Mutations in a minibinder against a Rhodospirillales oxidoreductase

The target was an SDR family NAD(P)-dependent oxidoreductase from Rhodospirillales, possibly a single domain of it.

Target sequence: MKDFAGKTVIVTGAASGFGKATATRFHEKGASVVLVDKDAETLKSVAEQFADNALAITCDVSDPEAVEQMFSRAIGHCHRAFRAA

Starting binder: QKIIKLIPIEFESEDGKYSMYIPEIIDKDDPDKYIIIVFNHPDIKPEFLIKALFGKKNDFKLIKKIEGKNVITYIFENKKGEIIIFLIKKKQ

All structures here were modeled, and every effect on binding is a prediction rather than a measurement.

Trial 1. F39N+A52Y was made in the starting design, the first template. Binder strand residue F39 had packed against target T12 and F71, and helix residue A52 against the same F71. Our model estimated that the pair diminished binding, and the template was kept. The variant could not be placed on the target with confidence. Asparagine may have removed needed hydrophobic surface, or tyrosine may have crowded a space that suited alanine.

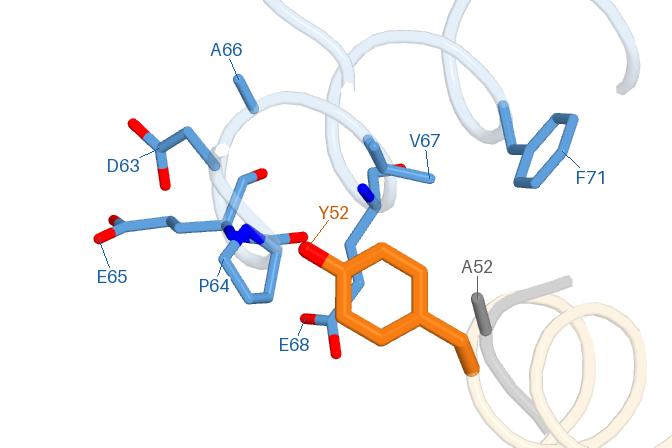
A52Y, laid onto the earlier design's pose near target P64, V67, E68 and F71, with the old side chain gray, the new one orange and target residues blue. Dashes in these pictures mark polar contacts in a single prediction; the discussion ignores those that don't recur across predictions.

Trial 2. I37S+L49Y changed a strand residue that lay against target I10 and F71 and a helix residue that also met F71. Were the binder to take on both, the predicted result would be a large loss of binding, so neither was kept. Again no reliable pose emerged. The hydrophobic cluster around target F71 probably tolerated a small polar serine or a bulky tyrosine poorly, or both.

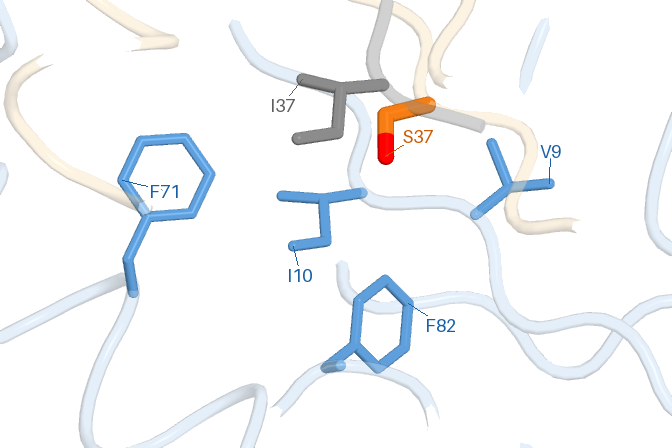
I37S with target V9, I10, F71 and F82.

Trial 3. S13A+I84V altered two binder strands. S13 had rested on target G17, while I84 had no consistent target contact. Predicted affinity for the variant rose sharply, and it became the template. A13 still sat against G17, and V84 just grazed target F82. Such small contact changes did not explain the size of the gain. The shorter valine may have let the binder settle better near F82, but neither mutation was tested alone.

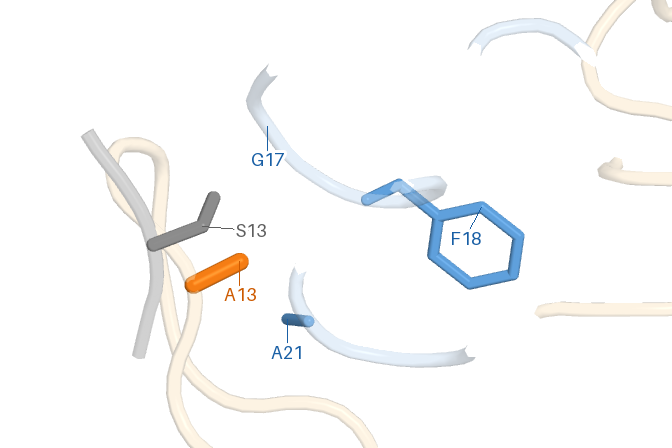
S13A with target G17, F18 and A21.

Trial 4. In I7M+E14I, strand residue I7 had touched target D3 and F4, and loop residue E14 had hydrogen-bonded to the backbone of target G17. Our model estimated that these mutations weakened binding, and they were dropped. M7 kept the same partners, whereas I14 had no steady contact. A hydrophobic side chain may have suited this loop less well than an acidic one, although the more flexible methionine could also have contributed.

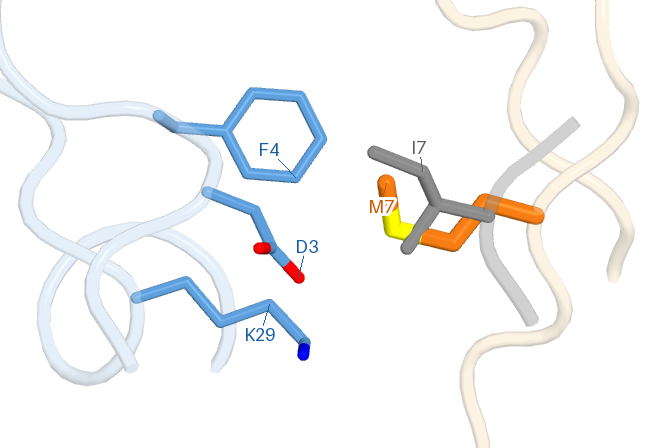
I7M with target D3, F4 and K29.

Trial 5. K33L+Y34F changed loop residue K33, which had brushed target F82, and strand residue Y34, which had packed against target K7. With both in place, the binder would be expected to bind about as before, and the template stayed. L33 reached target A81, and F34 remained on K7. Elsewhere, binder P23 and I25 gained contacts while I7 and I9 lost some. The tyrosine hydroxyl appeared dispensable, perhaps because the ring did the packing.

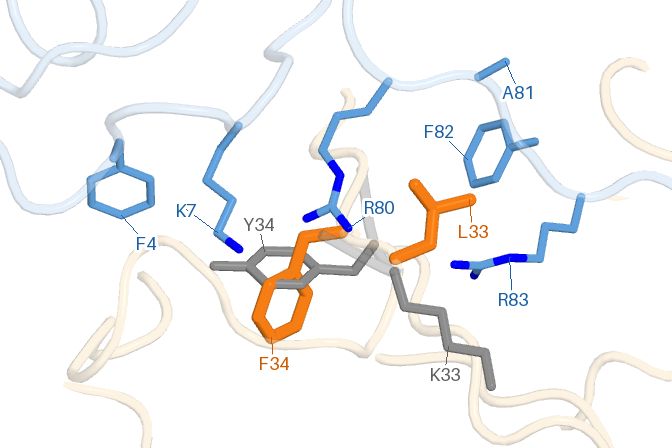
Y34F and K33L with target K7, A81 and F82 among the surrounding residues.

Trial 6. I35W+N40V replaced strand residue I35, which lay on target F82, and loop residue N40, which lay on target F18 and made a backbone hydrogen bond to target T12. Predicted affinity for this variant went down, and it was set aside. W35 spread across target T8, I10, I75, C78 and F82. V40 kept the hydrogen bond but exchanged F18 for packing on T12 and G13. Tryptophan may have been too bulky despite its wider reach, or the cost may have come from position 40.

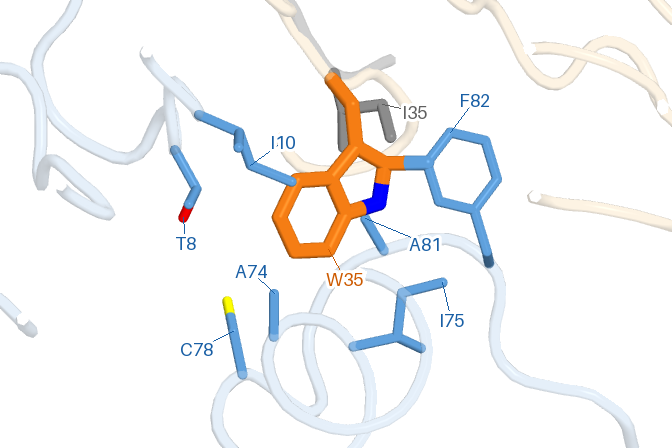
I35W with target T8, I10, I75, C78 and F82 among the nearby residues.

Trial 7. I35L alone changed the isoleucine resting on target F82. Our model estimated that it boosted binding, and this variant became the template. L35 retained F82 and added target T8, I10 and I75, with small contact shifts elsewhere. Leucine is the same size as isoleucine but branches farther from the backbone, which probably let it fit between the target's strand and helix without tryptophan's bulk.

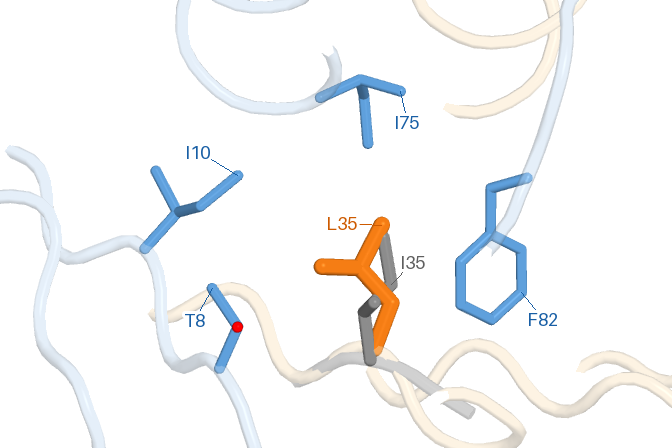
I35L with target T8, I10, I75 and F82.

Trial 8. In M20Y+I25V, strand residue M20 had packed against target F18 and T22, and loop residue I25 against target F4 and K7. Adopting the pair would be predicted to cost binding, so the template was retained. Y20 stayed on F18 and hydrogen-bonded to T22, but V25 made no lasting contact. Binder F11 also lost target T22, and binder E24 came near the like-charged target D3. The new hydrogen bond apparently did not make up for the lost packing.

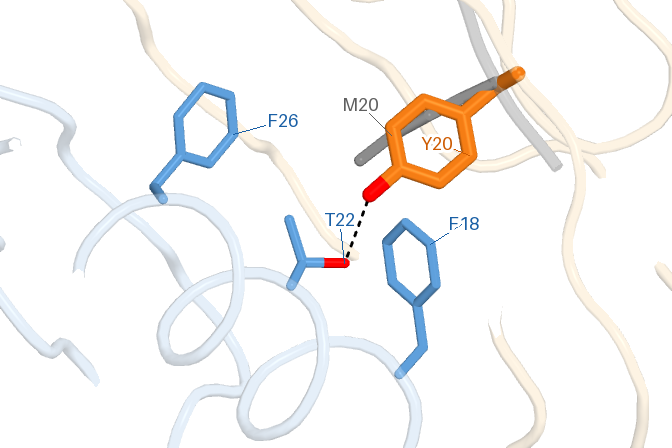
M20Y with target F18, T22 and F26.

Trial 9. E12D+E14D shortened two acidic side chains. Strand residue E12 had skimmed target A21, and E14 had hydrogen-bonded to the target G17 backbone. Predicted affinity stayed about the same, and the template was unchanged. D12 lightly touched target A21 and R25, and D14 preserved the hydrogen bond. With the charges conserved, length seemed to matter little here.

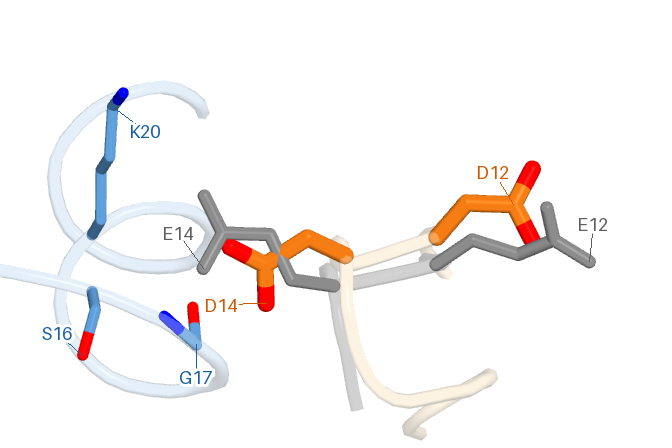
E14D and E12D with target S16, G17 and K20.

Trial 10. K2L changed a loop residue near the binder's N terminus that had no regular contact with the target. Our model estimated that it reduced binding, and it was not kept. L2 made no steady contact either. Binder D32 lost its packing on target R80, but the contacts offered no clear explanation. An indirect effect of replacing a charge with a hydrophobic group was possible.

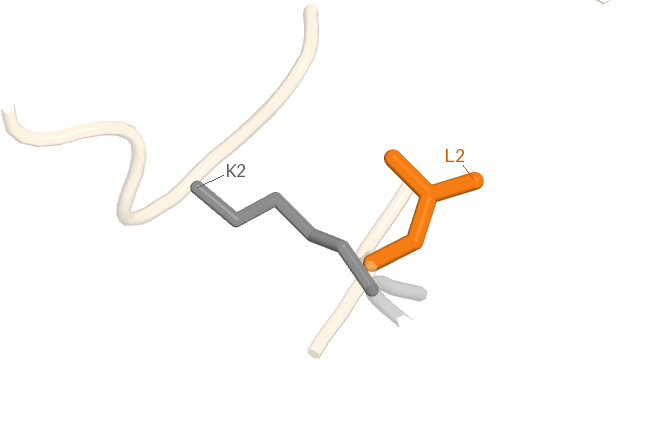
K2L, with no target residue close enough to be drawn.

Trial 11. L35I+L87F combined a reversion with a change in another strand. L35 had contacted target T8, I10, I75 and F82, and L87 had packed on target F26. Were the binder to carry both, the expected result would be weaker binding, so the template stood. I35 met target I75, H79 and F82 but lost T8 and I10, and F87 only grazed F26. This agreed with the preference for leucine in trial 7, although L87F may have added to the loss.

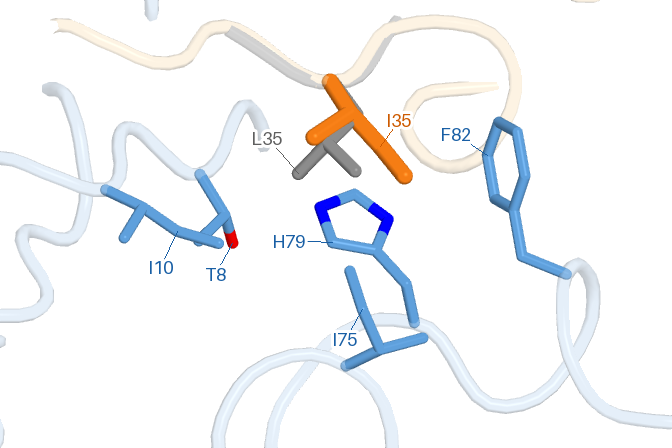
L35I with target T8, I10, I75, H79 and F82.

Trial 12. I36E changed a strand residue that had packed on target F4, V9 and F26 and made backbone hydrogen bonds with target T8 and I10. Predicted affinity for the I36E variant fell, and it was discarded. E36 kept V9, F26 and the bond to I10, but lost F4 and the bond to T8. A carboxylate among hydrophobic side chains is costly to strip of water, and it probably loosened the strand pairing too.

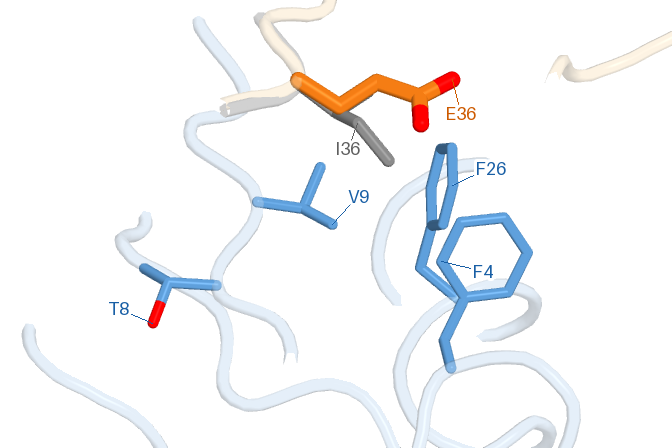
I36E with target F4, T8, V9 and F26.

Trial 13. E14D was tried alone, at the residue that hydrogen-bonded to the target G17 backbone. Our model estimated that it left binding essentially unchanged, and the template was kept. This time D14 only brushed target S16 and G17, so the hydrogen bond itself seemed inessential. The contact between binder D32 and target R80 also vanished at no evident cost, making it an unlikely explanation for trial 10.

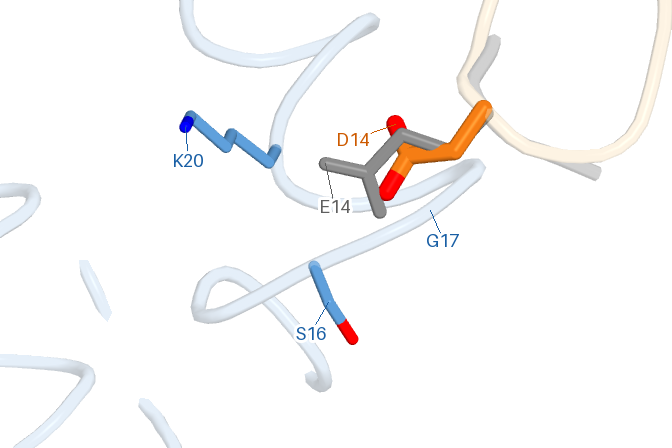
E14D with target S16, G17 and K20.

Trial 14. Y34K replaced the ring that lay against target K7. Taking on this mutation would be predicted to weaken binding, so it was not carried forward. K34 still packed on K7 but put one positive charge beside another, and binder P31 and L87 lost contact with target G6 and F26, respectively. Since phenylalanine had been tolerated in trial 5, repulsion or the missing ring was the likely cause.

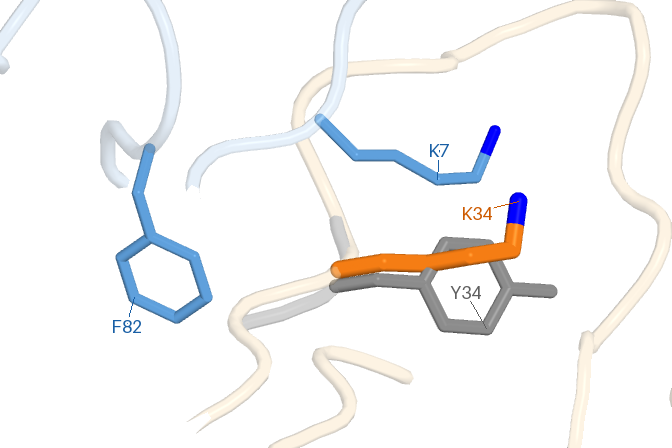
Y34K with target K7 and F82.

Trial 15. F11E+V84A changed two strand residues. F11 had covered target F18, A21 and T22, and V84 now packed on target F82. Predicted affinity for the variant declined, and the template remained. E11 left its hydrophobic patch and formed a salt bridge with target R25, while A84 had no stable contact. The salt bridge apparently could not replace the packing lost at one or both sites.

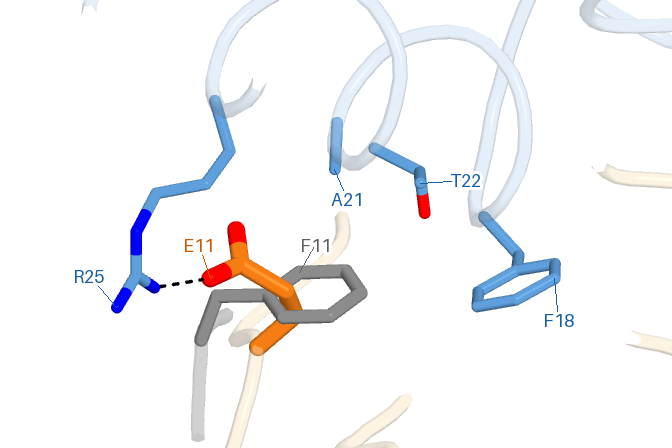
F11E with target F18, A21, T22 and R25.

Trial 16. E12D was tried alone, where glutamate had only skimmed target A21. Our model estimated that it made no appreciable difference to binding, and the template stayed. D12 touched A21 just as lightly, consistent with a peripheral position that accepted either acid.

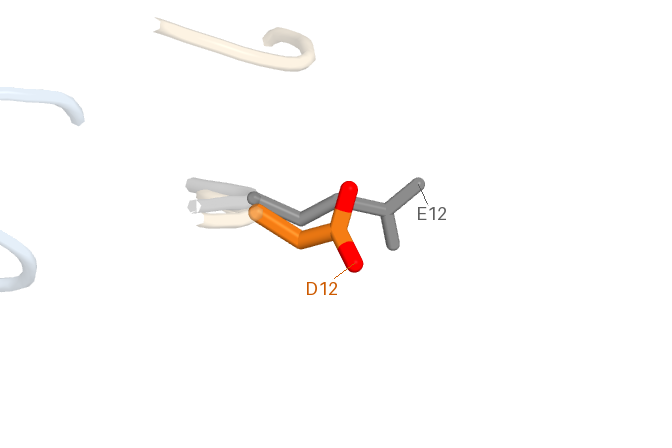
E12D, with no target residue near enough to be drawn.

Trial 17. In A13S+G68E, A13 had lightly touched target G17, F18 and A21, and loop residue G68 had no steady target contact. Were the binder to take on both, predicted binding would be about the same, so neither was adopted. S13 packed on G17, and E68 made no consistent contact. Tolerance of the restored serine hinted that I84V had mattered more in trial 3, although G68E and the different template left this uncertain.

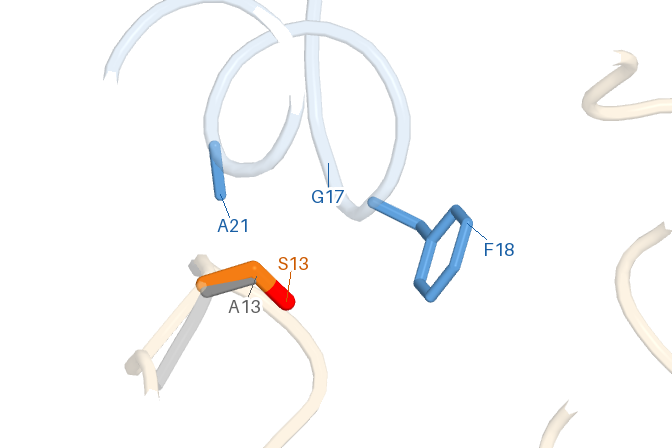
A13S with target G17, F18 and A21.

The best design was the template from trial 7, carrying S13A+I35L+I84V. It had a confidently modeled interface and far better predicted binding than the start.

Final binder: QKIIKLIPIEFEAEDGKYSMYIPEIIDKDDPDKYLIIVFNHPDIKPEFLIKALFGKKNDFKLIKKIEGKNVITYIFENKKGEIVIFLIKKKQ

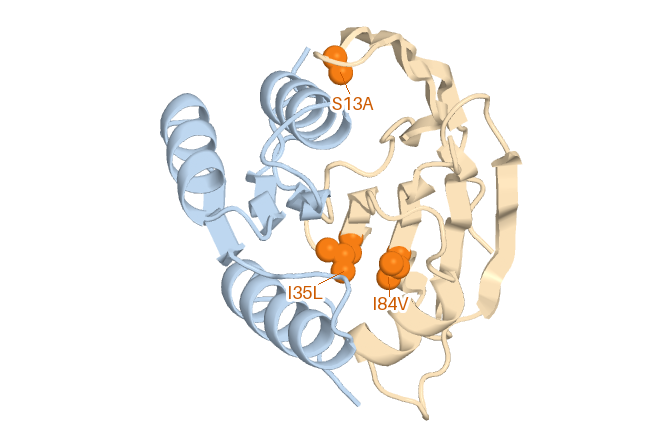
The final complex, with the target pale blue, the binder pale orange and the side chains that differ from the start shown as orange spheres.

Overall, the predictions favored a binder strand that paired with the target's strand, through backbone hydrogen bonds from binder I36 and V38 to target T8, I10 and T12, with close-fitting hydrophobic side chains around it. Single mutations gave the clearest evidence. Position 35 favored leucine over isoleucine against target T8, I10, I75 and F82. Position 36 favored isoleucine over glutamate against target F4, V9 and F26, and position 34 favored an uncharged ring over lysine beside target K7.

Paired mutations suggested, less firmly, keeping binder I37, F39, L49 and the small A52 around target I10, T12 and F71, along with F11 and M20 on target F18 and T22, and valine at position 84 by target F82. Binder positions 12 and 14 accepted either acid, and position 13 appeared to accept alanine or serine. The predictions argued against charges in the hydrophobic patches, larger aromatics in place of snug aliphatic residues, trading packing for a new polar bond, and leucine in place of the binder's outlying K2.